Designing a minibinder against a virion-associated component

Target, a virion-associated component: MTHFKSDAAKGKTPVTYPRGAGYATTQRYVATIPATAAVGDIVEIACIPPGCRPVEAVIDADGAVSGDIGVMTGDWGKEDAERTCGAEIAAAQDLTADAVFRPTKPSAYRIPSNDAARGIGVKITTAPTAAVAIGITLTVVA

Starting binder: GLLHRLRIASYKKDGDYISIKVKAKDVGEDYFDTIRIMDRWADLEGYDVDLFPKPDNYILFELRKRRQ

This is the structural model for those sequences.
């Protein structure tokens, strides 16, 4: 399993954070899924900041790939082979013909807050044949 | 001052830039308090603030002096 990361997950771009309880922020996170990505590889893309819960996500992609989209175990951005990626947001989501969507699974709207920063990632279920640009526009509430 | 209320793990100033790493408590309330304190301090000192969550309940704040 290979762990790819967005610029935010690499620590290269900052994370927008609500400045008070009940405030919301929206940030678009982007990553490239390389053409060499294999089934079971994970791309860590968006951050659920400490003390926040996601309330909306919009997923976009420009190429042929599918994956489980959900909450990663372990700490945001940490290199750790034990980390896994859930499917709370979407399971085996086809990211090609309908490259912009909002999640329809109820679990996508029921992710609780946590005291640690968490990653939202994609676990590849159908490998790409070319590099794919993927975006997650995430709205969180404090 | 306000920075005394924070658990500062590192502080580095380089001209118009300050980098401050803070260890917050494990409970969510401390993250908001930490951000509020840093926002207030940065505003009083004339800095814009970027936030980078880190593992193990650290927050890295990158401050840049506002242009006048």
């Amino acid at each position: 399993m290979t762990h790819f990361k967005s610029d935010a997950a690499k620590g290269k771009t900052p994370v927008t954070y609500p400045r008070g309880a009940g405030y919301a922020t929206t940030q678009r996170y982007v990553a490239t899924i390389p053409a060499t990505a294999a089934v079971g590889d994970i791309v860590e893309i968006a951050c659920i900041p400490p003390g926040c819960r996601p309330v909306e996500a919009v997923i976009d992609a420009d190429g042929a790939v599918s994956g489980d989209i959900g909450v990663m175990t372990g700490d945001w951005g940490k290199e750790d082979a034990e980390r896994t990626c859930g499917a709370e947001i979407a399971a085996a989501q086809d990211l090609t013909a309908d490259a912009v969507f909002r999640p329809t699974k109820p679990s996508a709207y029921r992710i609780p807050s946590n005291d640690a920063a968490r990653g939202i990632g994609v676990k590849i279920t159908t490998a790409p044949t070319a590099a794919v640009a993927i975006g997650i526009t995430l709205t969180v509430v404090a | 001052g306000l920075l005394h209320r924070l658990r500062i793990a590192s502080y580095k100033k380089d001209g118009d830039y300050i980098s401050i790493k803070v260890k917050a408590k494990d409970v969510g309330e401390d993250y908001f308090d930490t951000i509020r304190i840093m926002d207030r301090w940065a505003d009083l000192e004339g800095y814009d603030v970027d936030l980078f969550p880190k593992p193990d309940n650290y927050i890295l704040f990158e401050l840049r002096k506002r242009r006048q």

All structures and binding outcomes here are computed predictions, and none comes from an experiment.

Taking the starting binder as the baseline, is mutating its aspartate 56 to histidine predicted to be affinity-enhancing, affinity-reducing or affinity-neutral?

Result: Affinity-neutral in the prediction, so the baseline stays. Binder Asp56 sits in a loop near the like-charged target Asp75, which histidine only grazes. Binder Pro53 gains packing on target Tyr17 while binder Phe32 loses it. Any relief from charge repulsion seems small or offset.

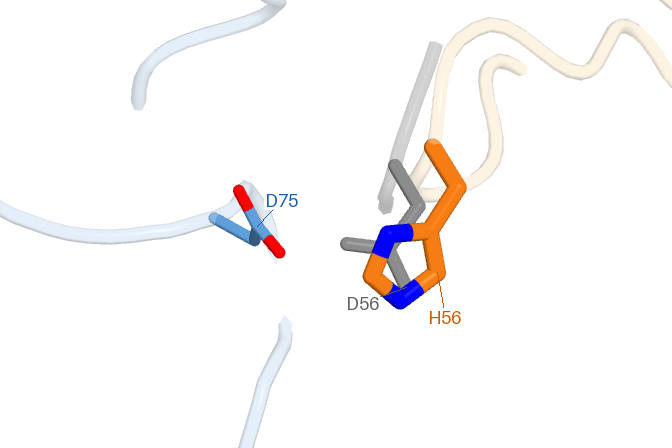
Aspartate 56 to histidine beside target Asp75, with the old side chain gray, the new one orange and target residues blue. In every panel, a dashed line is a polar contact in that particular model; the text goes by what most predictions agree on, which may be fewer bonds.

Does mutating lysine 54 to threonine damage predicted binding?

Result: It doesn't; modelled binding is stable and the baseline is unchanged. Neither residue at this position in the binder's third strand keeps a steady hold on the target, which probably explains the tolerance.

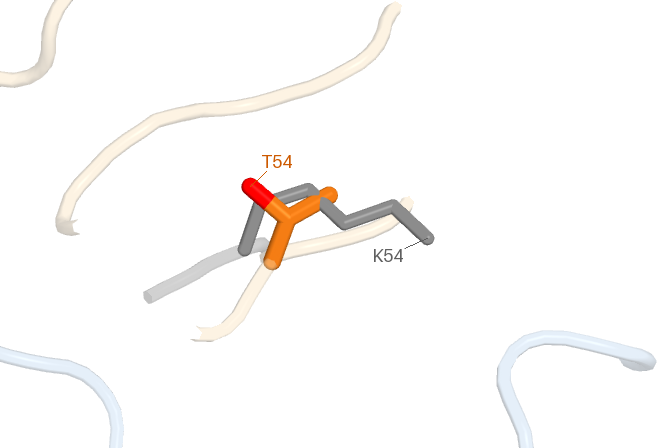
Lysine 54 to threonine, with no target residue near enough to draw.

Is predicted binding enhanced by the isoleucine 35 to valine mutant?

Result: Yes, enhanced in the model, and this mutant becomes the baseline. From the binder's first helix, Ile35 packs against target Tyr17 and Arg19, whereas valine keeps only Tyr17. The shorter hydrophobic side chain may fit more comfortably, though the contacts alone do not explain the gain.

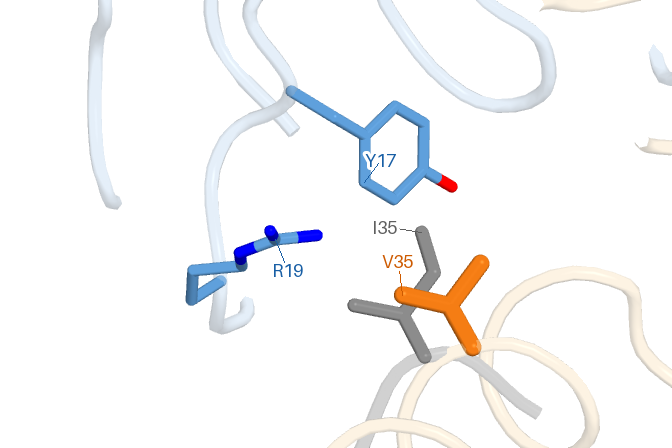
Isoleucine 35 to valine, with target Tyr17 and Arg19.

Is computed binding worse or better with leucine 51 to isoleucine plus proline 55 to phenylalanine?

Result: Much worse in the prediction, and both mutations are dropped. In the baseline's third strand, Leu51 forms a backbone-to-backbone hydrogen bond with target Val15 and packs on target Tyr17, while Pro55 rests on target Asp75. The mutant has no reliable bound arrangement. Either change could disturb the strand, and their effects cannot be separated.

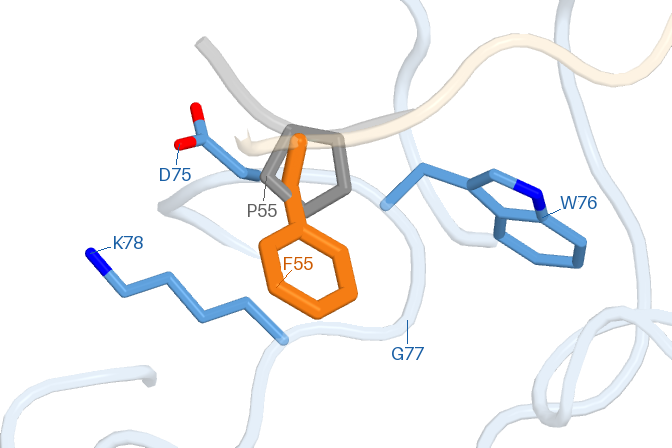
Proline 55 to phenylalanine, with target Asp75, Trp76, Gly77 and Lys78.

Should proline 55 to glycine be considered a predicted downgrade from the baseline?

Result: Yes, a predicted downgrade, so proline stays. Its ring packs on target Asp75, which glycine hardly reaches. Glycine also frees a backbone that proline restrains, so the cost may come from both lost packing and lost rigidity.

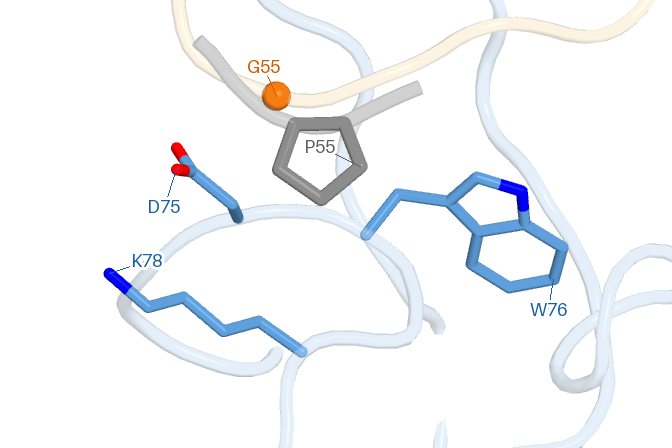
Proline 55 to glycine, with target Asp75, Trp76 and Lys78.

Is leucine 51 to valine with proline 55 to lysine expected to enhance affinity, reduce it or leave it alone?

Result: Strongly affinity-reducing in the model, and the pair is discarded. No dependable pose emerges to replace the one in which binder Leu51 meets target Val15 and Tyr17 and binder Pro55 meets target Asp75. Lysine might seem a natural partner for that aspartate, but it comes with the loss of proline's ring and a shorter residue at 51. Neither mutation can be singled out.

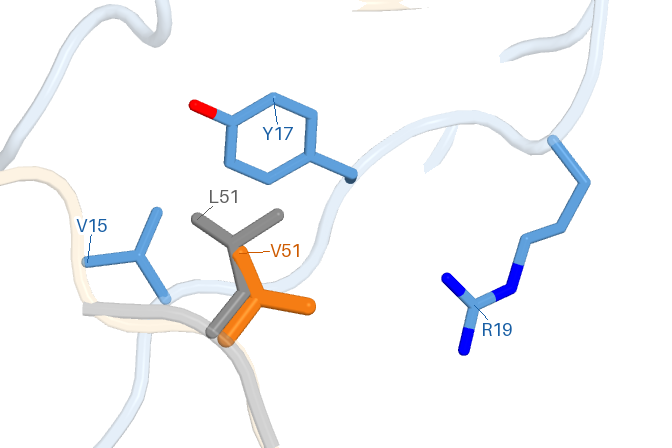
Leucine 51 to valine, with target Val15, Tyr17 and Arg19.

Does proline 55 to leucine harm computed binding?

Result: It does; predicted binding suffers badly, and the baseline stands. Binder Pro55 packs against target Asp75, but with leucine the binder cannot be placed with confidence. Replacing this proline is enough on its own to cause a large loss, which suggests that hydrophobicity is no substitute for its shape.

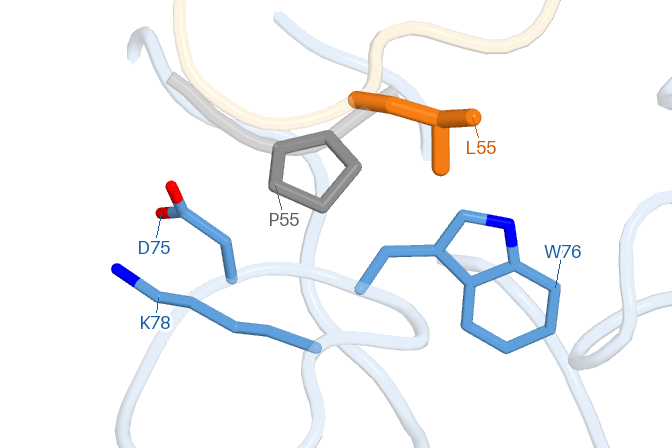
Proline 55 to leucine, overlaid on the baseline pose, with target Asp75, Trp76 and Lys78.

Is modelled binding enhanced by aspartate 39 to glutamate together with aspartate 50 to glutamate?

Result: No, predicted binding is diminished, and both aspartates stay. Binder position 39, in the first helix, still packs and forms a salt bridge with target Arg19. Binder position 50, in the third strand, still packs on target Pro14. The contacts offer no explanation, although longer, more flexible side chains may cost more to hold in place.

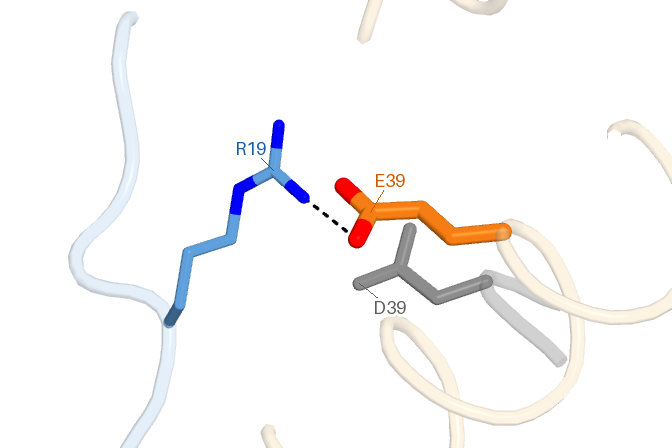
Aspartate 39 to glutamate, with target Arg19.

Is predicted binding worse or better with proline 53 to methionine?

Result: Worse in the model, so the mutant is set aside. Binder Pro53, in the third strand, packs on target Val15. Methionine keeps that contact, reaches target Cys47, Pro49, Pro50 and Trp76, and hydrogen-bonds to Trp76 through its own backbone. The pose shifts: binder Phe52 trades target Gly11 for Lys12, and binder Lys54 packs on Gly11 and hydrogen-bonds to its backbone. Added contacts need not help, perhaps because here they cost the strand its preferred shape.

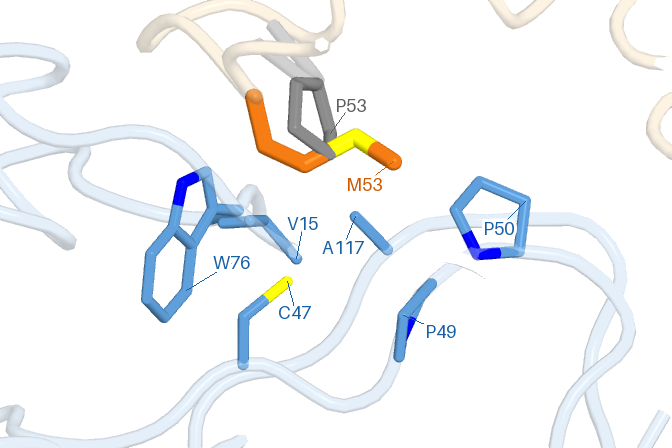
Proline 53 to methionine, with target Val15, Cys47, Pro49, Pro50, Trp76 and Ala117.

Would valine 49 to leucine plus proline 55 to leucine count as a computed downgrade?

Result: Yes, a steep predicted downgrade, and neither is kept. In the baseline's third strand, Val49 just brushes target Arg19 and Pro55 lies against target Asp75, while the mutant finds no trustworthy pose. Leucine at 55 does the same alone, so it is the likely cause, and leucine at 49 provides no rescue.

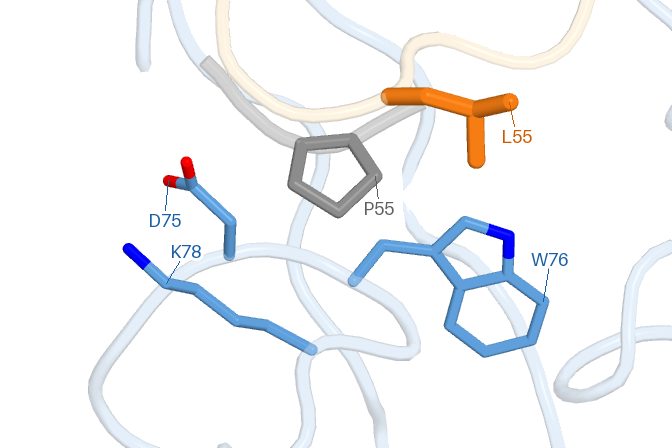
Proline 55 to leucine, overlaid on the baseline pose, with target Asp75, Trp76 and Lys78.

How is valine 27 to lysine with phenylalanine 32 to isoleucine predicted to affect affinity?

Result: It is affinity-enhancing in the model, and both mutations join Val35 in the new baseline. Binder position 27, in a loop, has no steady target contact before or after. In the first helix, Phe32 packs on target Tyr17 and Ala142, whereas isoleucine packs on Tyr17 and Gly20. The smaller side chain may sit better, or the added positive charge may help from a distance, but neither is tested alone.

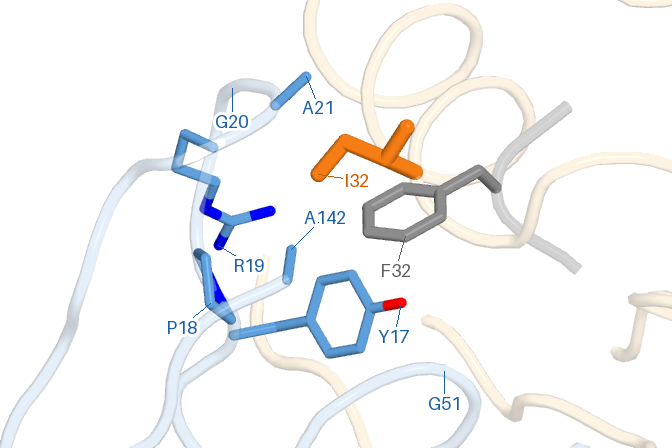
Phenylalanine 32 to isoleucine, with target residues including Tyr17, Gly20 and Ala142.

Does proline 55 to tyrosine damage modelled binding?

Result: It does; predicted binding suffers, and proline is retained. Tyrosine packs on target Asp75 and Lys78 just as proline does in this baseline. However, binder Asp56 loses its backbone hydrogen bond to Asp75, and binder Val35 loses the packing it now has on target Arg19. Proline may therefore matter for how it positions the surrounding chain.

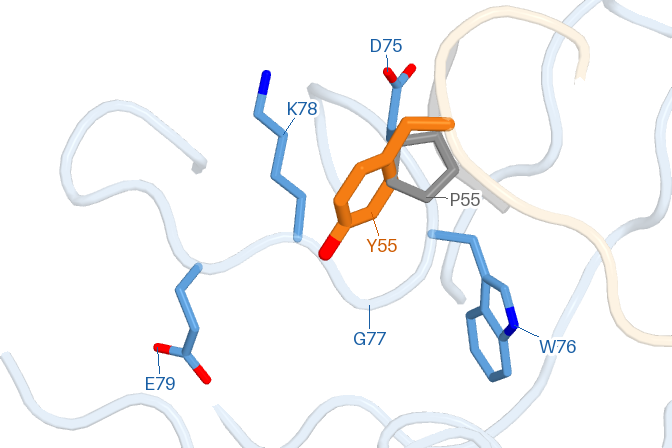
Proline 55 to tyrosine, with target Asp75, Trp76, Gly77, Lys78 and Glu79.

Does the proline 55 to histidine mutant enhance computed binding?

Result: No, it diminishes predicted binding, and the baseline holds. Histidine keeps target Asp75 but gives up Lys78. Binder Val35 also comes off target Arg19, and binder Pro53 off target Pro50. These wider losses again suggest that proline helps seat the binder.

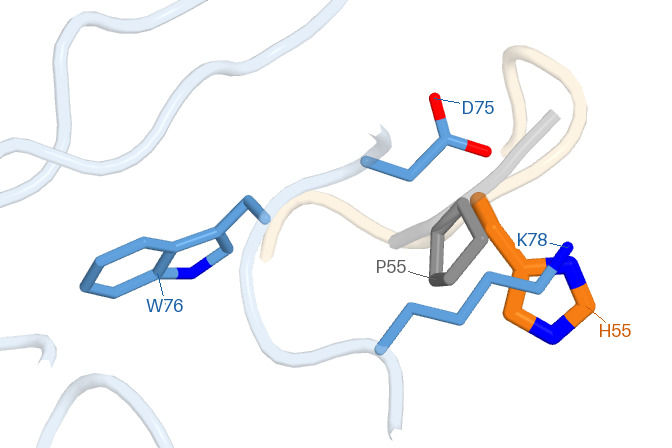
Proline 55 to histidine, with target Asp75, Trp76 and Lys78.

Is binding expected to be worse or better with aspartate 50 to leucine?

Result: Worse in the prediction, so aspartate remains. Both residues pack on target Pro14, but binder Pro53 loses its contact with target Pro50. The hydrophobic replacement finds no new partner, and a short polar residue may simply suit this spot better.

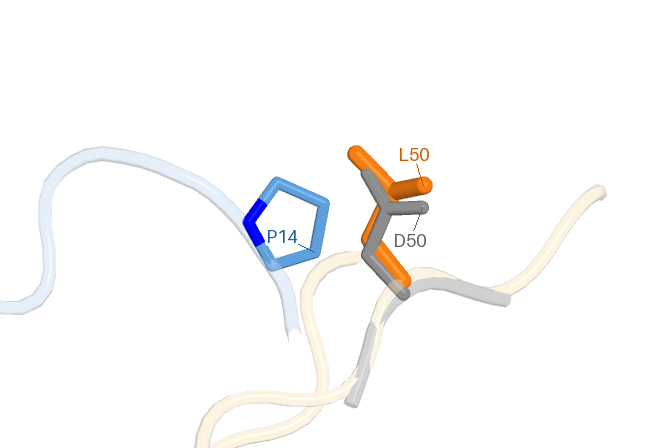
Aspartate 50 to leucine, with target Pro14.

Should glutamate 29 to lysine be regarded as a predicted downgrade?

Result: No, a large predicted upgrade, and it becomes the baseline. Binder Glu29, in the first helix, has no steady target contact, whereas Lys29 hydrogen-bonds through its backbone to target Asp115. The binder shifts, so that its Lys27 forms a salt bridge with target Asp75 and its Lys27 and Tyr31 pack on target Ala116. In exchange, binder Ile32, Val35 and Pro53 release target Tyr17, Arg19 and Pro50, respectively. Reversing the charge plausibly lets this end of the helix approach the target's aspartates.

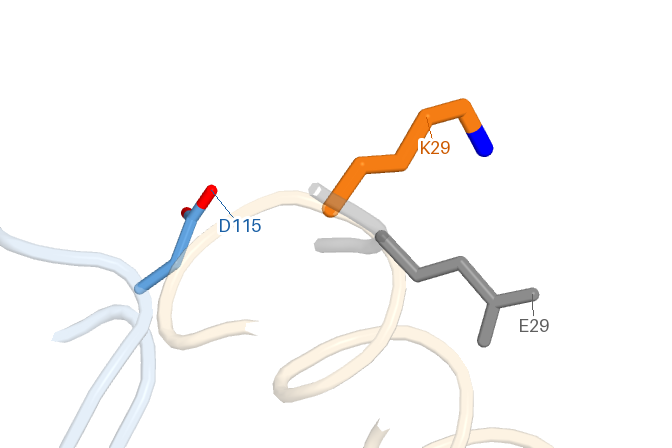
Glutamate 29 to lysine, with the old binder overlaid on the new pose and target Asp115 drawn.

Is proline 53 to glutamate with proline 55 to glutamate predicted to enhance, reduce or preserve affinity?

Result: Sharply affinity-reducing in the model, and the baseline is kept. Binder Pro53 packs on target Val15, Trp76 and Ala117, and binder Pro55 on target Lys78, but the mutant yields no credible pose. It removes both backbone restraints and adds negative charge near a hydrophobic patch and target Asp75. Any of these could contribute.

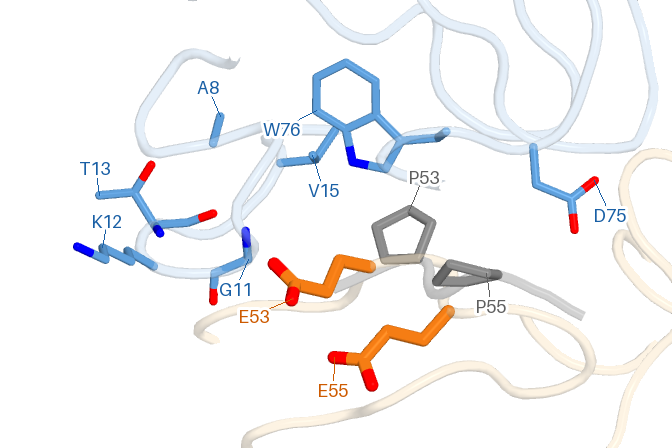
Prolines 53 and 55 to glutamate, overlaid on the baseline pose, with target residues including Val15, Asp75 and Trp76.

The best design carries valine 27 to lysine, glutamate 29 to lysine, phenylalanine 32 to isoleucine and isoleucine 35 to valine. It is predicted to bind far better than the starting binder, with a confidently modelled interface.

Final binder: GLLHRLRIASYKKDGDYISIKVKAKDKGKDYIDTVRIMDRWADLEGYDVDLFPKPDNYILFELRKRRQ

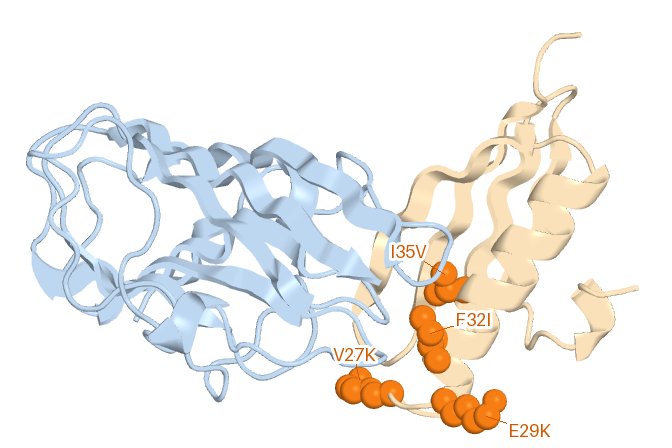
The final complex, with the target pale blue, the binder pale orange and the side chains that differ from the start as orange spheres.

The predictions favor a binder whose third strand keeps its original residues. Binder Leu51 pairs with the backbone of target Val15 and packs on target Tyr17 and Pro50, while the aromatic binder Phe52 covers target Gly11, Thr13 and Pro14. Binder Pro53 sits against target Val15, Trp76 and Ala117, binder Pro55 and Asp56 meet target Lys78, and binder Asp50 rests on target Pro14.

Along the first helix, they favor compact hydrophobic residues at binder positions 32 and 35, which flank target Pro50 together with binder Tyr31, and an aspartate at 39 to engage target Tyr17 and Arg19. At the helix's start they favor positive charge: binder Lys29 near target Asp115, and binder Lys27, never tested alone, paired with target Asp75. Binder positions 54 and 56 tolerate the one substitution tried at each. The changes to avoid are replacing either strand proline, putting leucine at 50, lengthening aspartates 39 and 50 together, and restoring glutamate at 29.